# Nanobody design against an Oleiphilus lipocalin-like protein

The target is a lipocalin-like domain-containing protein from an unclassified Oleiphilus, possibly a single domain of it.

Target sequence: MKNIILTIIIGLLAGCGFQQYKPNESLVIGNQSCTSLSGKYTLNFENYSHYNSLGFWQLRQYDQFEINASANELLFTGYKNESVVNSSQILRPDWSCSKGILAIDIKNETQNNGGVTVYEARSLQLYSYKAGEVYVRYKQTSTGLAFLIPVSTFDDSVVKLNALH

Starting nanobody (VHH), numbered sequentially along the chain: QVQLQESGGGSVQAGGSLTLSCAASGYTFSSYSMGWFRQAPGKENEGVAAIGSRGRILTYADSVKGRFTISRDNAKDTVYLRMNSLKPEDTAIYYCASRNYWLPSLEGFEYWGQGTQVTVSS

Structure prediction before any mutation:
Amino acid sequence: MKNIILTIIIGLLAGCGFQQYKPNESLVIGNQSCTSLSGKYTLNFENYSHYNSLGFWQLRQYDQFEINASANELLFTGYKNESVVNSSQILRPDWSCSKGILAIDIKNETQNNGGVTVYEARSLQLYSYKAGEVYVRYKQTSTGLAFLIPVSTFDDSVVKLNALH
Amino acid sequence: QVQLQESGGGSVQAGGSLTLSCAASGYTFSSYSMGWFRQAPGKENEGVAAIGSRGRILTYADSVKGRFTISRDNAKDTVYLRMNSLKPEDTAIYYCASRNYWLPSLEGFEYWGQGTQVTVSS
């Protein structure tokens, strides 16, 4: 019967960090199919740290990548030294487009490991406020119990990339 | 501790089909990307297909696109490779592999199976 205190603490932590880089939907350009986000992009994480839990870490293995989004298909192509080194298709429902924002669900599951039960959610959002620039937002939340003790971790971060021709 | 065991290999005539399975144990399978690799005699190991941990991100080598299908069943801790329209050049030892990345790739796999032989005769 003391769930109110736990709910308030979790809500404050999630609310404070959860909304730090939310896109301003009134400024986002594009359409319901996110085709305007298709393009080739460079990755330049000048001060991007060694945090390997961020979704951006896997993208750093490429010096360029390409997104090809259409109504029913999302393709990812990763490049090193102008050569294709990864070509992947991302299937629904793990991606969606709404109001020009391309969302990719990476993980959204409960994990159980001994006395630790954690719900993890990880996602990417891609969106643009003007042609030639794309924001990539990474969100991660982990909430649960470690030996009956409430635990939570959180990341909300964004990188701006420039499109190539 | 981590174990990957391939099965379903064998001999088949060109144009035939086979389905490989890889059973995983000793770790949380649903958190790992899985891949299939092959090594023909005298050739380097090459990536064939990879699948993300949720089964929704798929990668194929160009030589197998349209003929091979990778899939996974996280309730059974198993990844599959369905191979159709097999050619003699598909003859190789096929290996299952896993890594803890959300975006599958054909590189950097941490855990490997023992391999299963696939032979395609003309």

All structures here, and every verdict on whether a mutation helps, harms or preserves binding, come from computation rather than measurement.

## Round 1: R56S

The CDR2 mutation R56S is computed to be strongly unfavorable, so the starting design remains the parent sequence. The binder's R56 forms a backbone hydrogen bond with target L91 and lies against the loop residues L91, P93 and D94. With serine, the nanobody cannot be placed reliably on the target. A long, positively charged side chain probably suits this acidic loop in a way that a short, neutral one cannot.

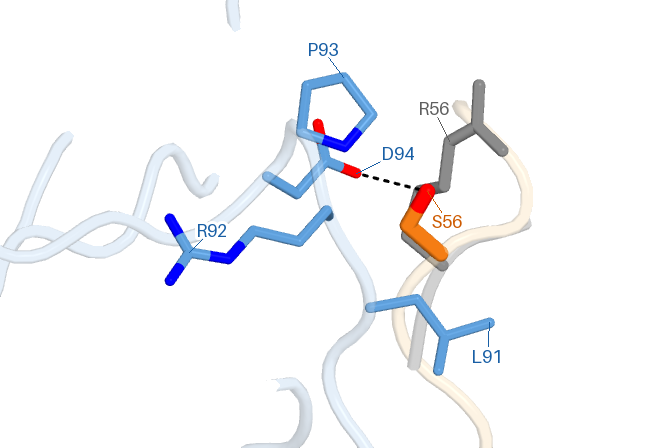
R56S beside target L91, P93 and D94, with the old side chain in gray, the new one in orange and target residues in blue. The close-ups each come from a single predicted structure, whose polar contacts are dashed; the text follows the consensus of the predictions, so the two can differ.

## Round 2: L103G

In CDR3, L103G is computed to be strongly favorable, and it enters the parent sequence. Glycine gives up leucine's contact with target F76 but keeps the backbone hydrogen bond to Q58.

Elsewhere, the binder's Y60 gains a backbone hydrogen bond with target S87, while its T59 and D62 reach target N86 and V84. Binder W102 loses some contact with target Q58, and binder P104 loses its hydrogen bond to target N86. Glycine's small size and flexibility may let CDR3 resettle, bringing the framework closer to the target's strand.

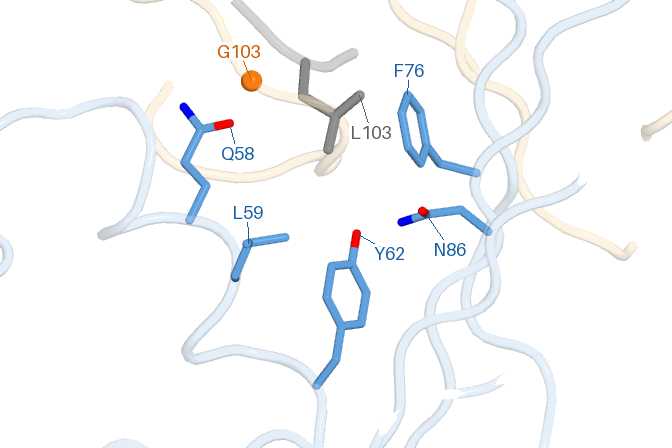
L103G with target Q58, L59, Y62, F76 and N86.

## Round 3: R56F

Back in CDR2, R56F is computed to be highly unfavorable, and arginine stays. In the current parent sequence, R56 adds a salt bridge with target D94 to its earlier loop contacts. Phenylalanine, like serine, leaves the binding mode uncertain. Bulk alone therefore seems insufficient, which suggests that arginine's charge, its flexible reach or both matter here.

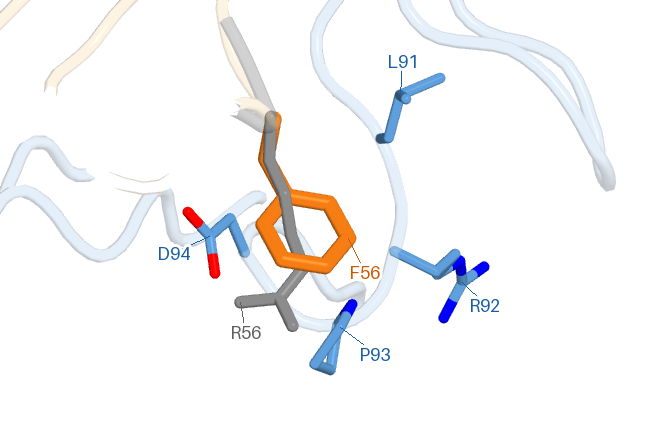
R56F, overlaid on the parent sequence's pose, with target L91, R92, P93 and D94.

## Round 4: P104F

The CDR3 mutation P104F is computed to be favorable and joins L103G in the parent sequence. Proline rests against target Q58, whereas phenylalanine reaches the hydrophobic target residues F76, I90 and L124. Both make a backbone hydrogen bond to target S88, and the binder's D62 now also pairs with the backbone of target V85. Burying an aromatic ring among nonpolar side chains is a likely source of the gain.

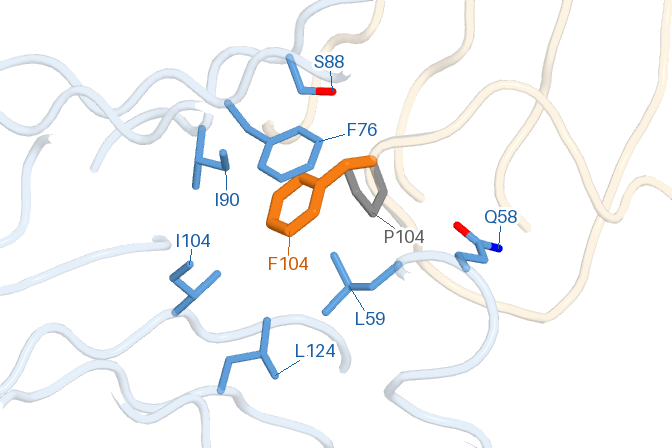
P104F among target Q58, F76, S88, I90 and L124.

## Round 5: I57V

Shortening a CDR2 side chain with I57V is computed to be neutral, and the parent sequence keeps isoleucine. Both residues touch target I90, so the smaller branched side chain apparently suffices. The binder's S31 loses its contacts with target K107, T110 and Q111 at no evident cost.

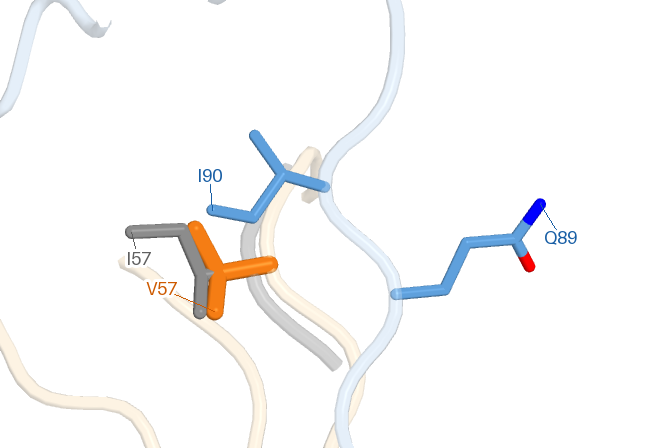
I57V next to target Q89 and I90.

## Round 6: S31A

S31A, in CDR1, is computed to make little difference and is not carried forward. Alanine cannot make serine's hydrogen bond to the backbone of target T110, but it retains the backbone bond to K107 and the contact with Q111. The binder's T28 picks up target Q111 and N112, which may offset the loss.

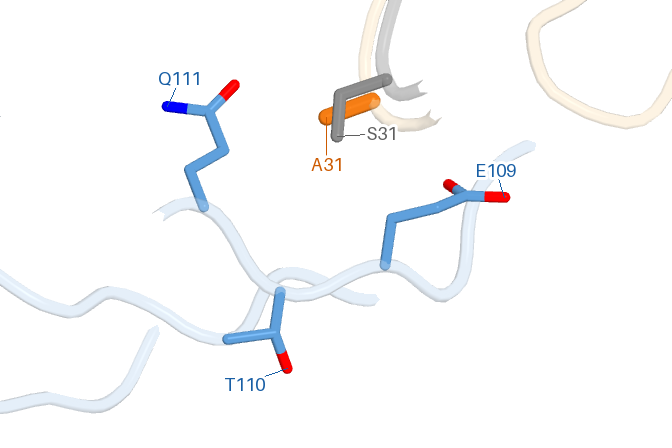
S31A near target E109, T110 and Q111.

## Round 7: G108V

The effect of G108V in CDR3 is computed to be neutral, leaving the parent sequence unchanged. Glycine only grazes target W57, while valine makes fuller contact with it. Binder T28 and Y101 also gain contacts with target N112 and L54, but binder E107 loses target Q61. The added nonpolar contact yields no net predicted benefit.

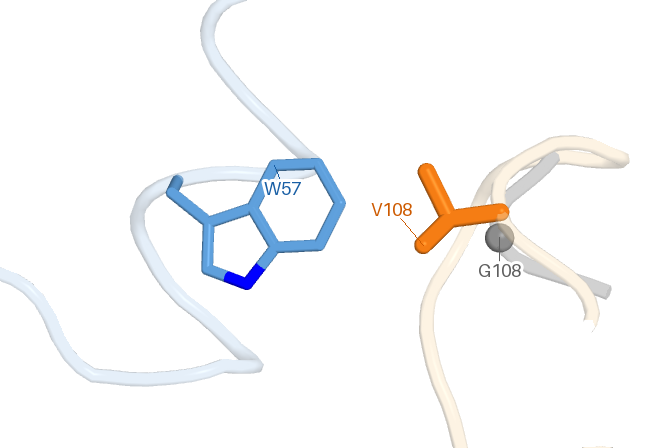
G108V beside target W57.

## Round 8: Y111R

Y111R, at the end of CDR3, is computed to be neither favorable nor unfavorable, so tyrosine stays. The binder's Y111 merely brushes target M1, and arginine finds no lasting partner. This position seems peripheral. Binder S31 again loses its target contacts without changing the outcome.

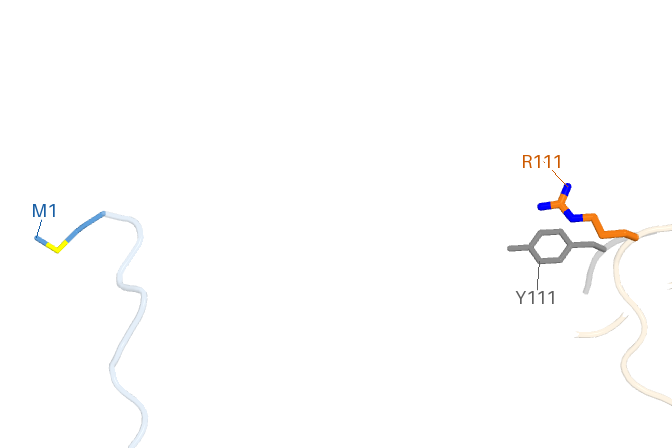
Y111R with target M1.

## Round 9: L58N

In CDR2, L58N is computed to leave binding about the same and is not adopted. Leucine and asparagine make the same backbone hydrogen bond with target Q89, an interaction that needs no particular side chain. In CDR3, Y101 gains contact with target R122, while W102 and S105 lose hydrogen bonds to target Q58 and Q61, respectively.

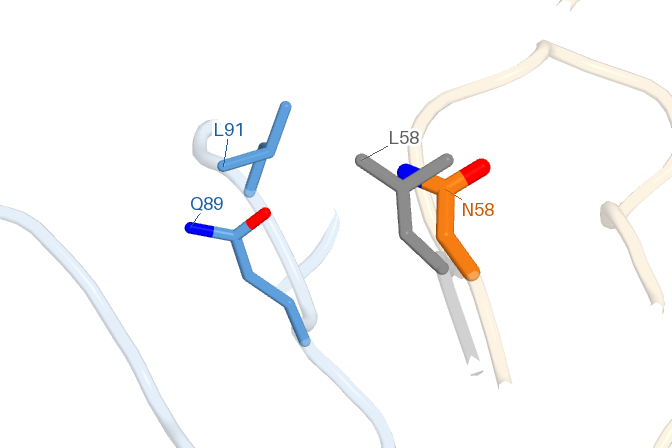
L58N alongside target Q89 and L91.

## Round 10: G108H

G108H is computed to be neutral, and the parent sequence retains glycine in this CDR3 position. Like valine, histidine lies against target W57, and the binder's E107 loses contact with target Q61. There appears to be room for a side chain here, though the two changes in contact may cancel.

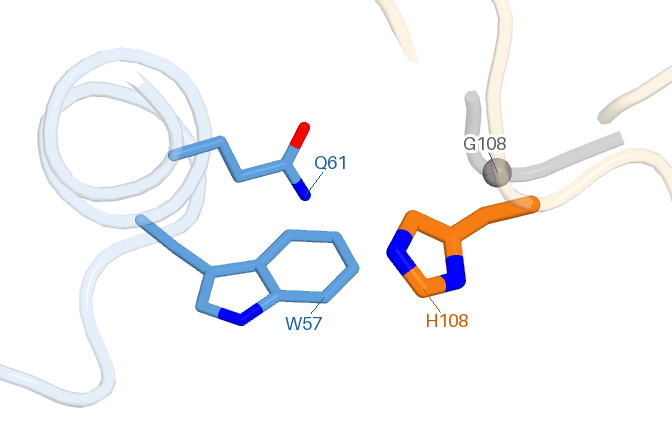
G108H near target W57 and Q61.

## Round 11: L58I

The conservative CDR2 mutation L58I is computed to have little effect, so leucine remains. The backbone hydrogen bond with target Q89 persists, and no other contacts change. Together with L58N, this suggests that the position contributes mainly through its backbone.

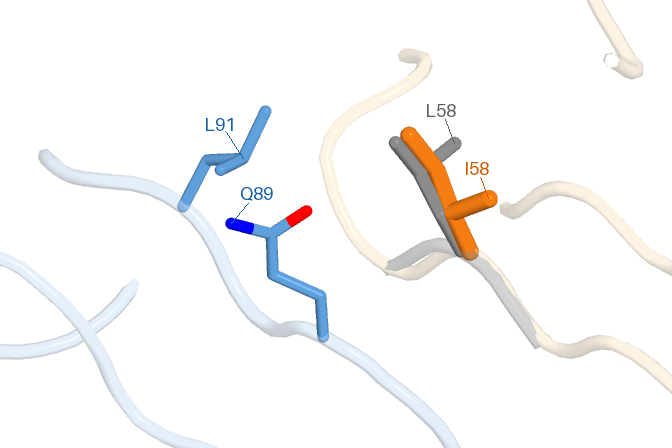
L58I alongside target Q89 and L91.

## Round 12: Y111H

For Y111H in CDR3, the change is computed to be neutral, and it is set aside. Histidine loses tyrosine's faint contact with target M1 and forms no stable replacement. As with arginine, the binder's S31 loses its hold on target K107, T110 and Q111, suggesting once more that these CDR1 contacts are dispensable.

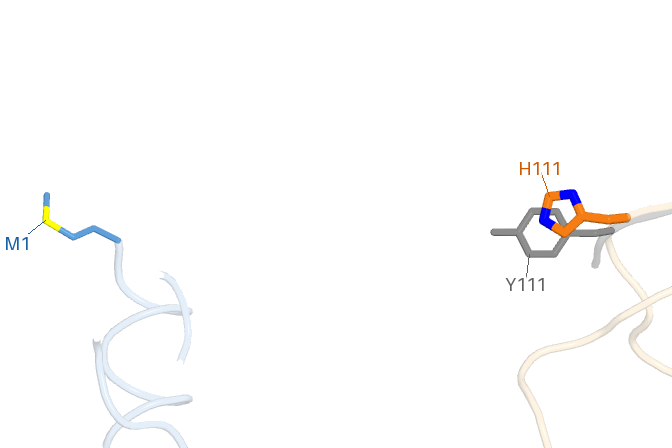
Y111H with target M1.

## Round 13: S53G

Removing a CDR2 side chain with S53G is computed to be neutral, and the parent sequence keeps serine. The hydrogen bond to target E109 disappears, as does the contact between binder W102 and target L124. A hydrogen bond that competes with water can be worth little, which may explain the tolerance.

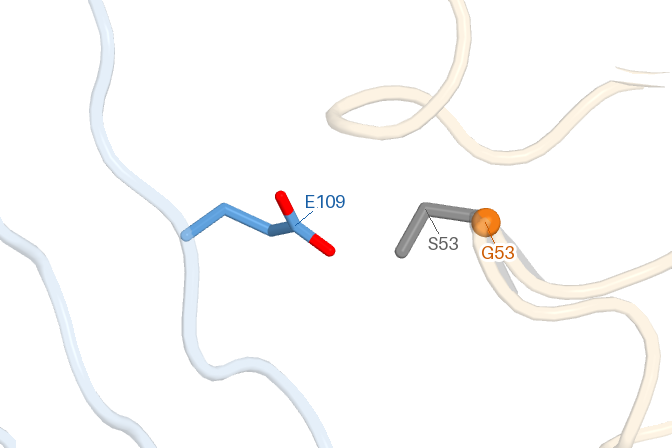
S53G beside target E109.

## Round 14: W102Y

The CDR3 mutation W102Y is computed to be neither favorable nor unfavorable and is not kept. Tryptophan forms a backbone hydrogen bond to target Q58 and sits against I106, L124 and Y138, whereas tyrosine only skims Q58 and I106. Binder F104 gains contact with target I104 but loses its bond to S88, and binder S31 loses its bond to target T110. The contacts do not explain why these losses cost so little.

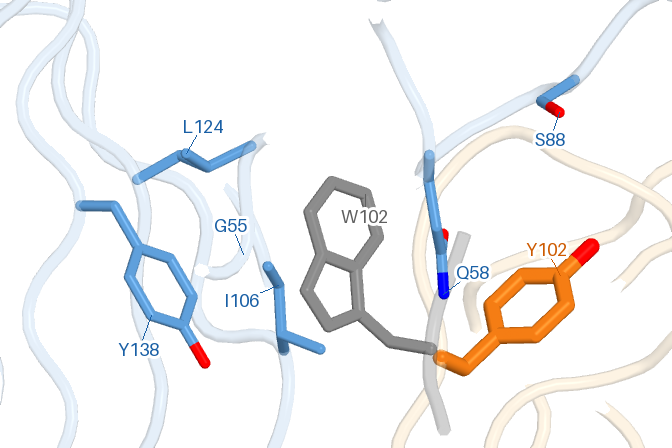
W102Y among target Q58, S88, I106, L124 and Y138.

## Round 15: S105T

S105T, in CDR3, is computed to be neutral, so serine stays. Serine hydrogen bonds to target Q58 and Q61 and, through its backbone, to Y62. Threonine instead makes a backbone bond to Q58 and leans against Q58 and Y62. It seems to trade polar contacts for packing about evenly.

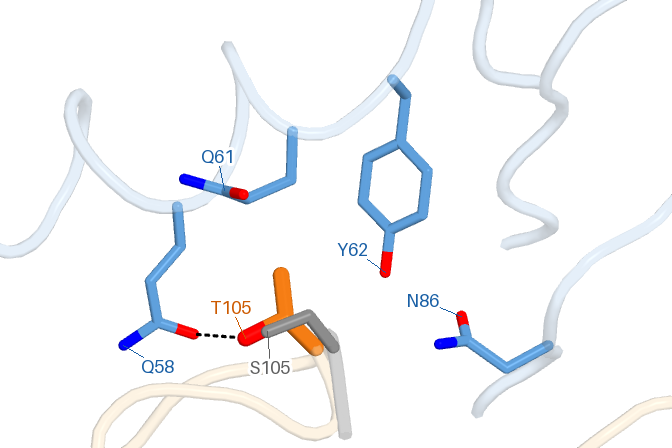
S105T with target Q58, Q61, Y62 and N86.

## The resulting design

The best design carries L103G and P104F. It is predicted to bind much better than the starting nanobody, and its modelled interface is moderately confident.

Final sequence: QVQLQESGGGSVQAGGSLTLSCAASGYTFSSYSMGWFRQAPGKENEGVAAIGSRGRILTYADSVKGRFTISRDNAKDTVYLRMNSLKPEDTAIYYCASRNYWGFSLEGFEYWGQGTQVTVSS

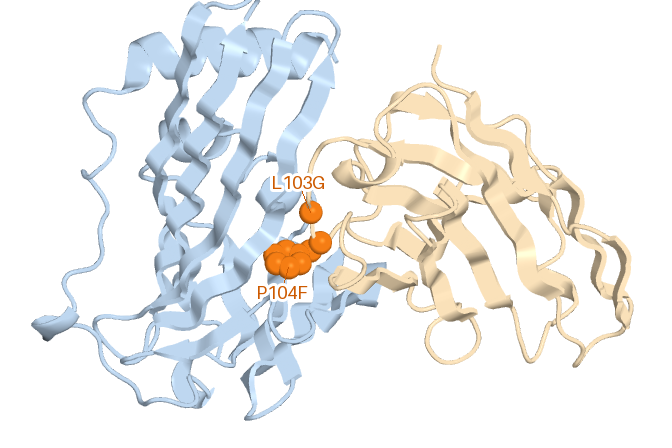
The final complex, with the target in pale blue, the binder in pale orange and the side chains that differ from the start as orange spheres.

## What the target wants from a binder

The predictions favor arginine at binder position 56, against the target's L91–D94 loop, where it joins binder R54 in pairing with D94. Serine and phenylalanine there are the mutations to avoid. In CDR3, they favor glycine over leucine at 103 and, with that glycine in place, phenylalanine over proline at 104, reaching target F76, I90 and L124.

The modelled interface also rests on backbone hydrogen bonds from binder positions 56, 58, 60 and 62 to target L91, Q89, S87 and V85. This pairing is probably worth preserving, although position 58 accepts polar and nonpolar side chains alike.

Elsewhere the predictions are permissive. Binder position 57 takes isoleucine or valine, 102 tryptophan or tyrosine, and 105 serine or threonine. The hydroxyls at 31 and 53 can each be removed, and neither added bulk at 108 nor the replacements tried at 111 bring a predicted gain.